# Mutating a minibinder against the Acinetobacter bleomycin resistance protein

The target is the bleomycin resistance protein from Acinetobacter.

Target sequence: MDYIAANLPALDFDATRNFYAMLGFQCLYQSDVWMMLKKENLKLEFFHHPELDPKNSWHSACIRVQELSILDQAWRNLDWSAFPNACITEMQQLAEIELFCVIDINGSLLRCIQQH

Starting minibinder: GREEVKERFRRFFKEEARERAAAAEAAGEDGAGYLAADEEVLERFFDRIYDAVLERNPDASDLVLDAYLKQKTLHLFDKYGPNAVAFLRQQ

Predicted complex (target, then binder):
């Protein structure tokens, strides 16, 4: 099945893998320069960027799911204090769009959007 | 604090606008509308979002505020395209 995946920066692949493991992603591949993670049909790719400033990153990706409330419940109840430079926002209703957001430990914004 | 969050928001908004303008022009369309924001427009947009988030959650961290500001910026551009700044001016 053909697909497009987000290609996001990572300061440190081991730390990034650990953060996304909390979110339920498994590592499919990791080299010194590239990493692929998967959770069900959700795929993320990372490039090594050791000079990234997470606070000033403008990287983002959309995650569109059929059952956003299930994902929200699962992720909101995790121990976010283990990753103080990451966060999850409250669920929002913006016109016709339901979403919440995550900032990962590299400063990337994940927009998690209800697919209708 | 507020000024640090505002400066990161300005960078994010301008970089995203620049990327969308470039993508529009590569597709043969006019991207200039993305780049039309002045500092007054940006400050009003920032203040509206920042103040609304803190009113609802006074303990919101700078990181959470960054997330809301980035999300609102992307939503604005997604919804209004090159007319996004014109829409903001009318608010």
């Amino acid at each position: 099945m053909d697909y497009i995946a987000a290609n996001l920066p990572a300061l440190d692949f081991d730390a990034t893998r650990n953060f996304y493991a909390m979110l339920g992603f498994q590592c499919l591949y990791q080299s010194d320069v590239w990493m692929m993670l998967k959770k069900e049909n959700l795929k993320l790719e990372f490039f090594h960027h050791p000079e990234l400033d997470p606070k000033n990153s403008w990287h983002s990706a959309c995650i569109r799911v059929q059952e956003l409330s299930i994902l929200d419940q699962a992720w909101r109840n995790l121990d976010w204090s283990a990753f103080p430079n990451a966060c999850i926002t409250e669920m929002q209703q913006l016109a016709e769009i339901e979403l919440f957001c995550v900032i990962d430990i590299n400063g990337s914004l994940l927009r998690c959007i209800q697919q209708h | 604090g507020r000024e640090e969050v505002k400066e990161r928001f300005r960078r994010f908004f301008k970089e995203e606008a620049r990327e969308r303008a470039a993508a529009a022009e590569a597709a043969g369309e006019d991207g200039a509308g993305y780049l039309a924001a002045d500092e007054e427009v940006l400050e009003r947009f920032f203040d509206r979002i920042y103040d609304a988030v803190l009113e609802r959650n006074p303990d919101a961290s700078d990181l959470v505020l960054d997330a809301y500001l980035k999300q609102k910026t992307l939503h604005l551009f997604d919804k209004y395209g090159p007319n996004a700044v014109a829409f903001l001016r009318q608010q």

All structures and binding outcomes here are computed predictions, not measurements.

## Step 1: K72H

Lys72, on the binder's fourth helix, only grazes the target's Gln92 and Leu94. With histidine there, computed binding goes up, making this the best design so far. His72 rests against Leu94, probably because a compact ring suits that nonpolar side chain better than a flexible, charged lysine.

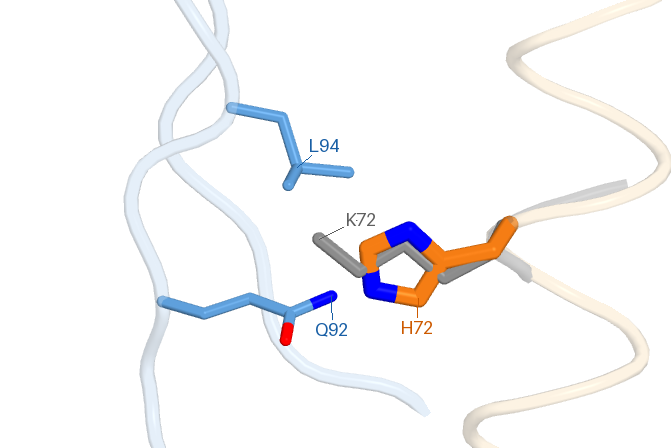
K72H beside Gln92 and Leu94, with the old side chain gray, the new one orange and target residues blue. Each close-up shows one of several predicted models, with close polar atoms joined by dashes; some don't hold up in repeat predictions, and the text doesn't count them.

## Step 2: A67L

Binder Ala67, also on helix 4, sits against the target's Ile103. The leucine variant is predicted to bind more weakly and is dropped. The binder docks differently, leaving Leu67 without a lasting contact, which suggests there is little room here.

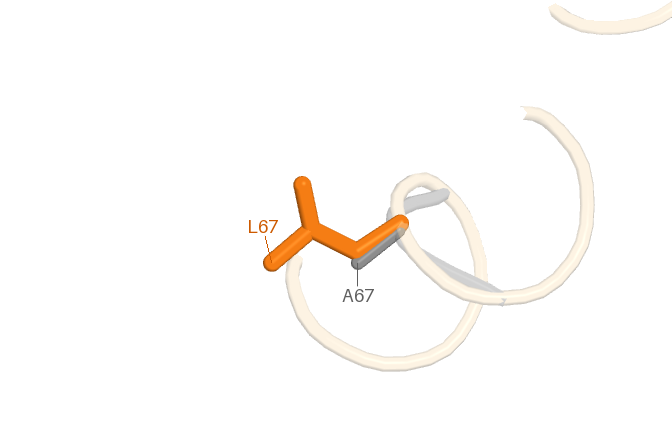
A67L, with the old binder overlaid on the new pose and no target residue near enough to draw.

## Step 3: E15D+A67E

Glu15, on the binder's first helix, leans on target Trp58, while Ala67 meets target Ile103. Predicted affinity is far lower, and neither mutation is kept. The pose changes and neither new residue holds a contact. A larger, charged group beside Ile103 is a plausible cause, though D15's shorter reach may contribute.

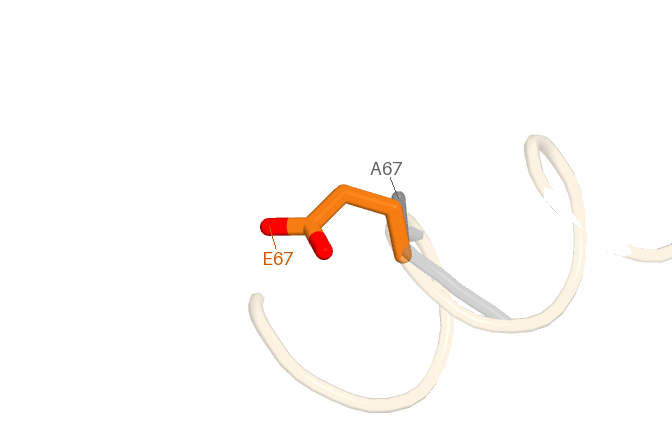
A67E, with the old binder overlaid on the new pose and no target residue within drawing range.

## Step 4: K70R+Q71M

Binder Lys70 hydrogen-bonds to the backbone of target Ser57, and Gln71 lies against target Leu94, Leu99 and Cys101. The predicted effect is positive, and both mutations carry forward.

Arg70 bonds to the target backbone at His59 and Gly107 and touches Leu109. Met71 keeps glutamine's partners and adds target Thr89 and Gln92, while binder Tyr68 gains a hydrogen bond to Gln92. Methionine plausibly suits this largely nonpolar strand surface, but this step cannot separate the two mutations.

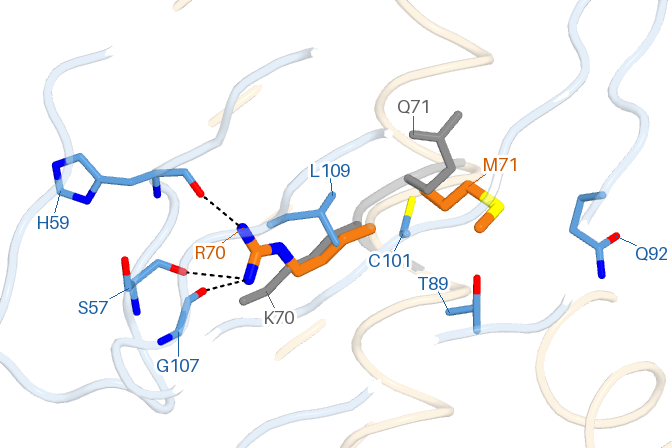
K70R+Q71M among target Ser57, His59, Thr89, Gln92, Cys101, Gly107 and Leu109.

## Step 5: F12A

The binder's Phe12 rests on the target's Trp58. Trimming it to alanine leaves computed binding about the same, so phenylalanine stays. Ala12 has no persistent partner, implying that this aromatic contact contributes little.

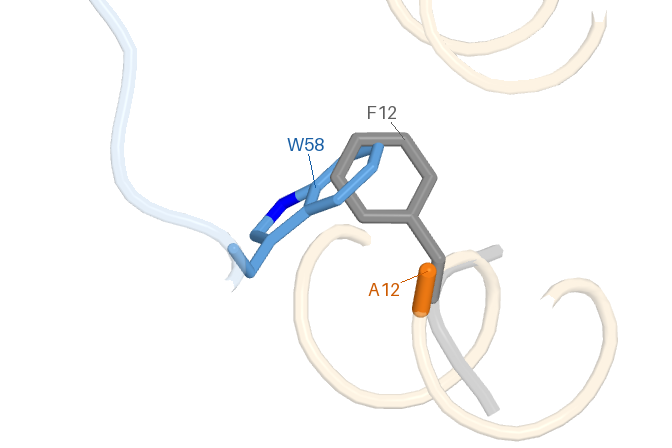
F12A next to target Trp58.

## Step 6: Y68F

Binder Tyr68 lies over target Thr89 and Gln92, hydrogen-bonding to Gln92 and the Glu90 backbone. Removing its hydroxyl brings a predicted loss, and tyrosine is retained. Phe68 preserves the ring contacts but neither bond, so the polar anchoring appears to matter. An added contact between binder Arg11 and target Asn56 does not compensate.

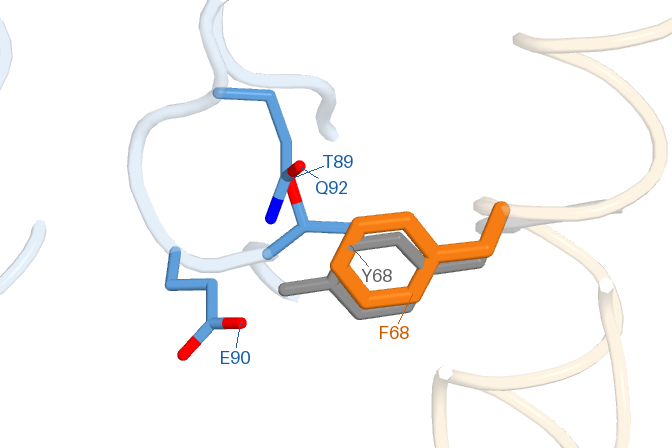
Y68F with target Thr89, Glu90 and Gln92.

## Step 7: R11I+A67M

The binder's Arg11 hydrogen-bonds to target Asn56, and its Ala67 abuts target Ile103. Computed binding goes down sharply, and the pair is discarded. The binder shifts, with neither replacement steadily engaged. Losing Arg11 may hurt, but every larger residue tried at 67 has come with a changed pose, which points to crowding.

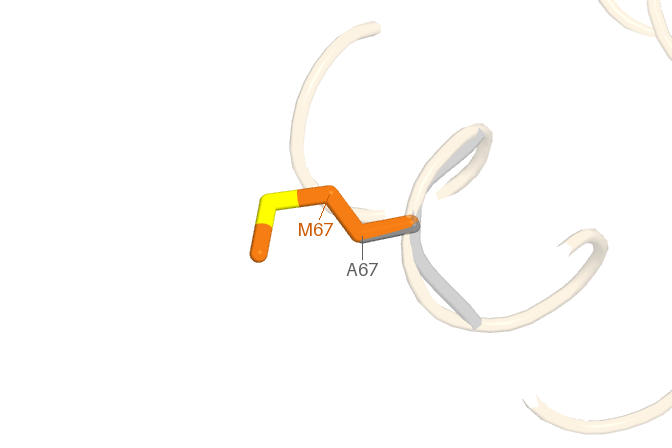
A67M, with the old binder superimposed on the new pose and no target residue close enough to show.

## Step 8: D66I+L74M

Binder Asp66 just brushes target Ile103, and Leu74 leans on target Arg111. This variant is predicted to bind more tightly and becomes the best design so far. Ile66 remains peripheral, while Met74 reaches target Ser60 as well as Arg111. A flexible methionine may fit better, or shedding a charge near Ile103 may help.

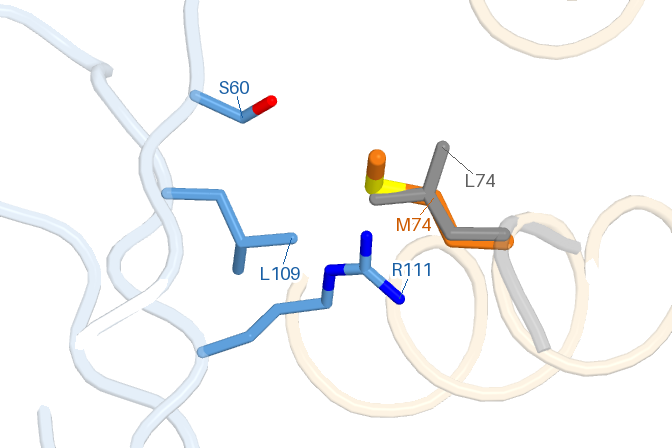
L74M with target Ser60, Leu109 and Arg111.

## Step 9: R56K+L63A

Arg56, on binder helix 3, skims target Glu90 and Gln92. Binder Leu63 nestles among target Asn85, Ala86, Cys87 and Ile103. Predicted affinity is lower, so both originals stay.

Lys56 has no stable contact and Ala63 reaches only Cys87, although binder Arg8 gains a bond to the target's Lys55 backbone. The lost leucine packing seems the likelier cause, since Arg56 was hardly engaged.

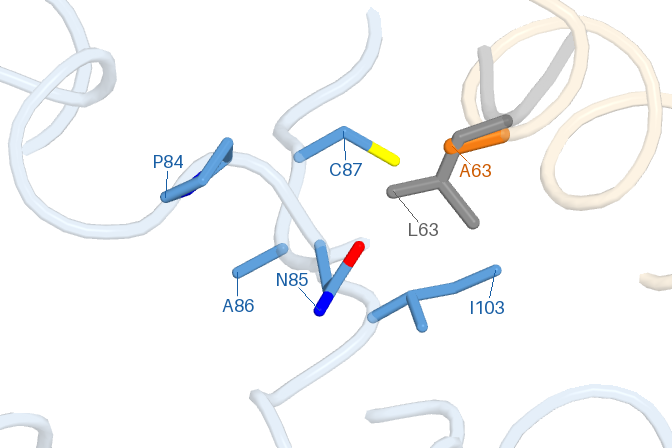
L63A facing target Pro84, Asn85, Ala86, Cys87 and Ile103.

## Step 10: M74I+H75I

Binder Met74 spans target Ser60 and Arg111, and His75 touches target Leu94. The result is a large predicted loss, and neither mutation survives. Ile74 keeps only Arg111, Ile75 scarcely reaches target Leu94 and Leu99, and binder Met71 loses target Thr89 and Gln92. Isoleucine branches close to the backbone, so two together may keep the helix from seating properly.

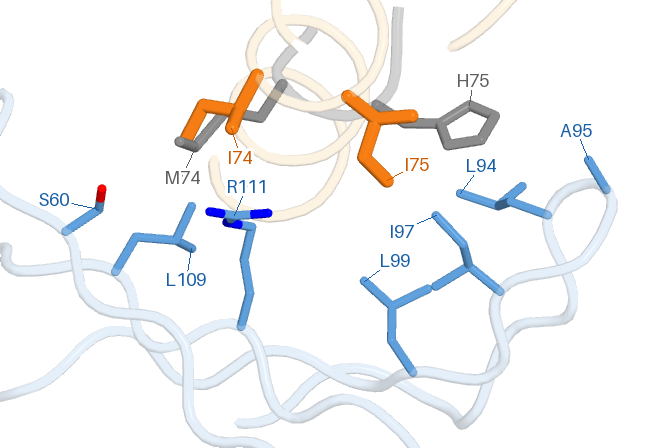
M74I+H75I with target residues including Ser60, Leu94, Leu99 and Arg111.

## Step 11: H72Y

Binder His72 sits on the target's Leu94. With tyrosine, predicted affinity is essentially unchanged, and histidine remains. Tyr72 keeps that contact and adds a hydrogen bond to target Gln92. Either ring seems adequate, and the new bond may merely replace one to water.

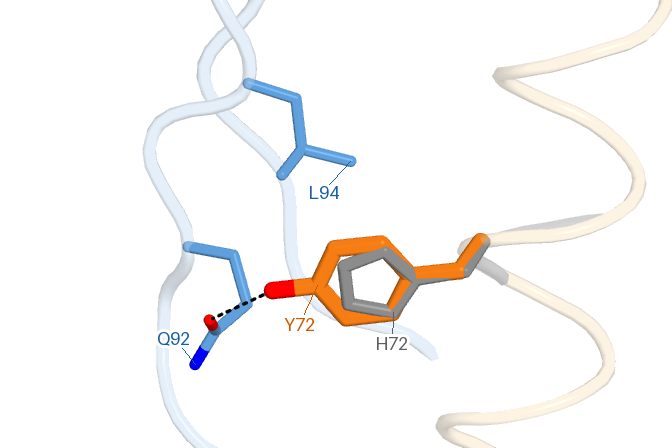
H72Y beside target Gln92 and Leu94.

## Step 12: Y68R+R70T

Binder Tyr68 engages target Thr89, Glu90 and Gln92, while Arg70 engages target His59, Gly107 and Leu109. The predicted effect is strongly negative, and the pair is dropped. No reliable pose emerges, so new contacts cannot be assigned. Removing two anchors to the target backbone at once may be too costly.

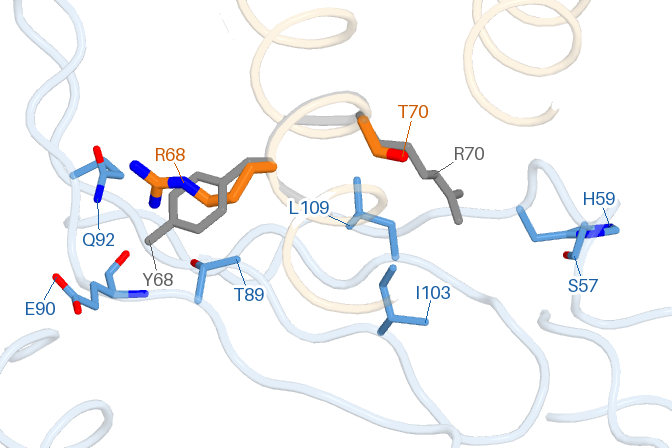
Y68R+R70T placed on the earlier pose, near target Ser57, His59, Thr89, Glu90, Gln92, Ile103 and Leu109.

## Step 13: R70K

Binder Arg70 bonds to the backbone of target His59 and Gly107 and touches Leu109. Restoring lysine leaves computed binding about level, so arginine stays.

Lys70 bonds to the target's Ser57 backbone and keeps Leu109. Helix 1 gains contacts, including a salt bridge from binder Glu4 to target Lys55, while Met74 loses target Ser60. Either long, positive residue seems to serve, suggesting that Q71M drove the predicted gain in step 4.

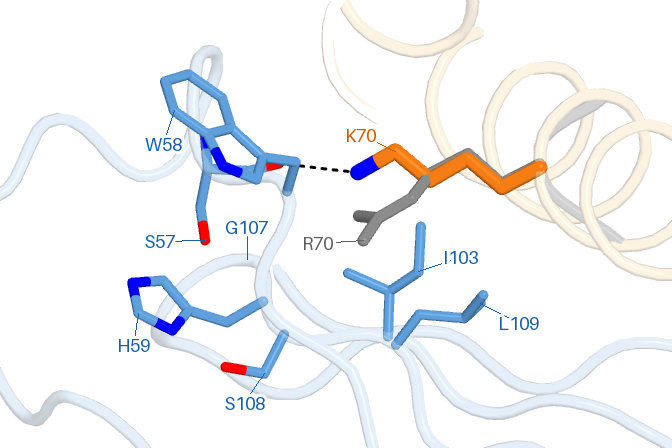
R70K amid target residues including Ser57, His59, Gly107 and Leu109.

## Step 14: R11D+M74Q

Binder Arg11 bonds to target Asn56, and Met74 lies along target Ser60 and Arg111. The variant is predicted to bind more weakly and is set aside. Asp11 has no steady partner, whereas Gln74 hydrogen-bonds to both Ser60 and Arg111. Those bonds may not repay the cost of pulling an amide out of water, or the lost Asn56 bond may be responsible.

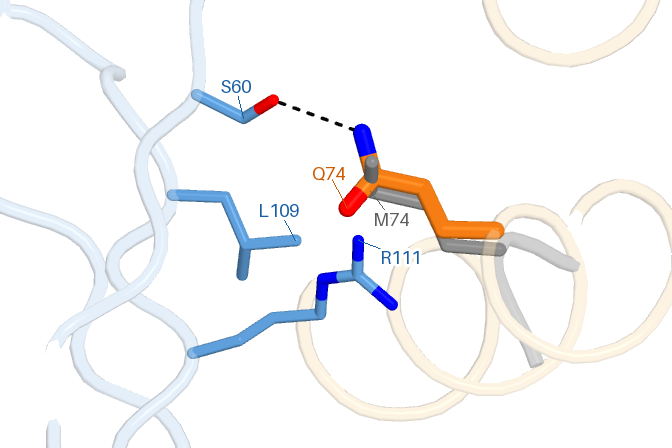
M74Q with target Ser60, Leu109 and Arg111.

## Step 15: E15Q+I66R

Binder Glu15 touches target Trp58, and Ile66 lies at the edge of target Ile103. Computed binding goes down, and neither mutation is adopted. Gln15 keeps Trp58, while Arg66 bonds to the target's Lys55 backbone. Binder Arg8 gains a bond to target Asn56 but also nears the positive Lys55. Repulsion is possible, though the contacts give no clear explanation.

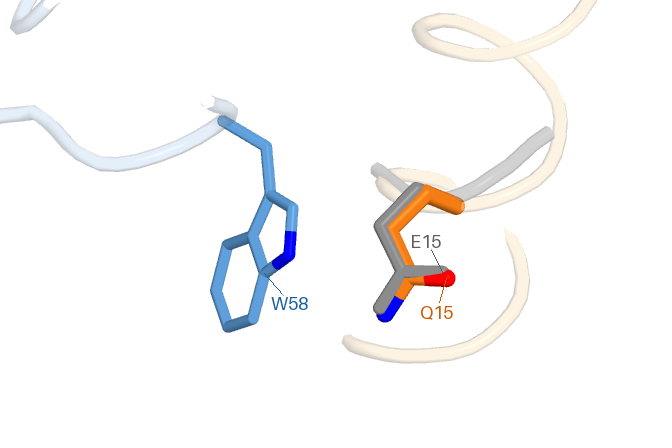
E15Q against target Trp58.

## Step 16: M71Y+M74D

Binder Met71 now contacts target Thr89, Gln92, Leu94, Leu99, Phe100 and Cys101, and Met74 covers target Ser60 and Arg111. Predicted affinity is much lower, so both methionines stay. In an altered pose, Tyr71 bonds to target Ser60 and the Trp58 backbone, and Asp74 hardly meets Arg111 despite its opposite charge. Tyrosine may be too bulky for the original site, and aspartate too short.

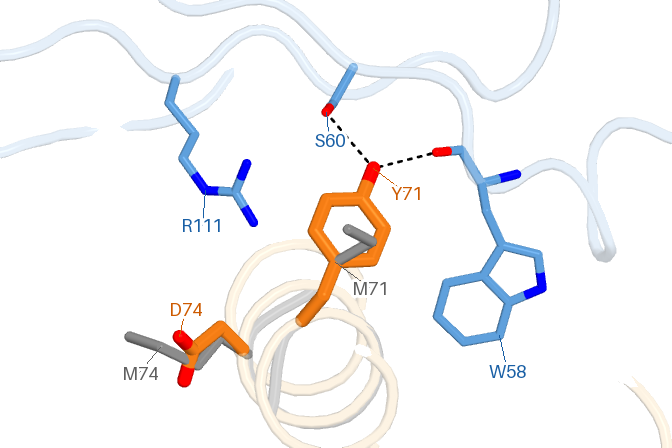
M71Y+M74D near target Trp58, Ser60 and Arg111, with the old binder overlaid on the new pose.

## Step 17: M71K

This mutation changes only binder Met71, which fills the target patch around Leu94, Leu99 and Cys101. The predicted loss is large, and lysine is rejected. The complex has no dependable pose. Because the two side chains are similar in length and flexibility, burying a charge is the likely problem.

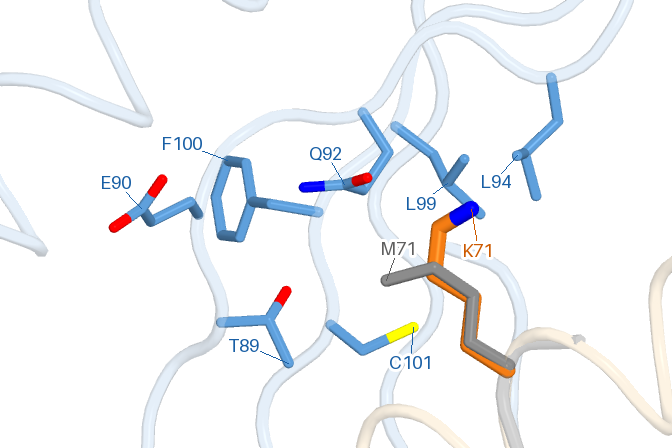
M71K placed on the earlier pose, among target Thr89, Glu90, Gln92, Leu94, Leu99, Phe100 and Cys101.

## Step 18: E15Y+H75A

Binder Glu15 and His75 touch target Trp58 and Leu94, respectively. The predicted effect is about neutral, and the best design so far stands. Both replacements keep those partners. Binder Arg70 gains a bond to the Trp58 backbone and binder Lys79 meets target Ala95, perhaps offsetting the loss of Tyr68's bond to target Gln92 and Met74's contact with target Ser60.

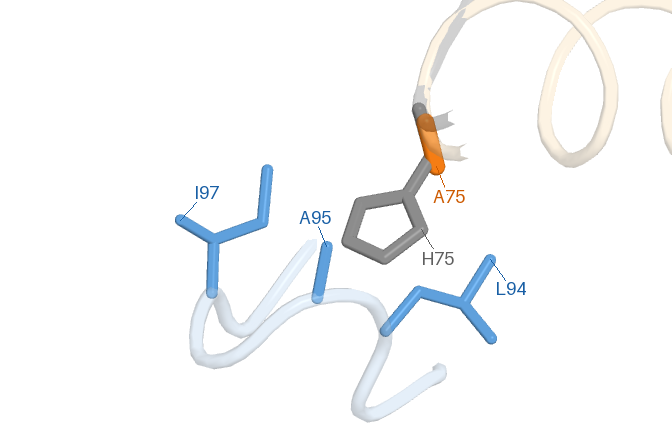
H75A near target Leu94, Ala95 and Ile97.

## The final design

The best design overall comes from step 8 and carries D66I+K70R+Q71M+K72H+L74M. It is predicted to bind far more tightly than the starting design, with a confidently modelled interface.

Final sequence: GREEVKERFRRFFKEEARERAAAAEAAGEDGAGYLAADEEVLERFFDRIYDAVLERNPDASDLVLIAYLRMHTMHLFDKYGPNAVAFLRQQ

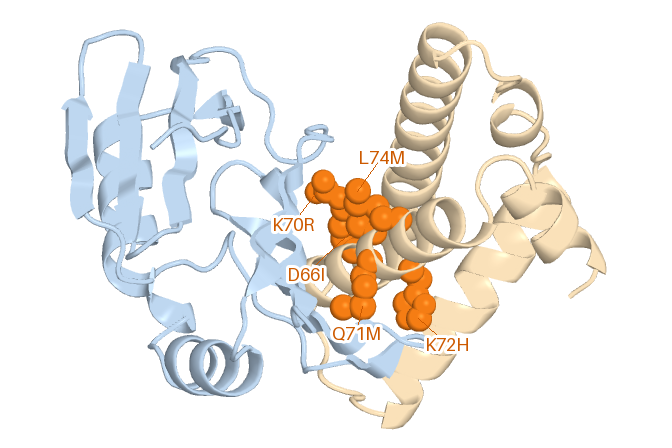
The final complex, with the target pale blue, the binder pale orange and side chains changed from the start as orange spheres.

## What this target wants from a binder

The predictions favor an interface carried by binder helix 4. At its center, they favor a flexible, nonpolar methionine at 71 over the target's Leu94, Leu99 and Cys101, and a small alanine at 67 against Ile103. Position 68 does better with tyrosine, whose hydroxyl reaches target Glu90 and Gln92. Position 70 accepts arginine or lysine for bonding to the target backbone, and 72 accepts a histidine or tyrosine ring against Leu94.

Paired mutations suggest, less firmly, keeping leucine at 63 and methionine at 74. Binder Phe12 appears dispensable, and positions 15 and 75 tolerate some substitutions.

The predictions argue against bulk at 67, a buried positive charge at 71 and removing the hydroxyl at 68, and more tentatively against polar residues at 74 or adjacent isoleucines at 74 and 75. Extra hydrogen bonds alone do not reliably raise predicted affinity, and the snug fit of helix 4 appears to matter more.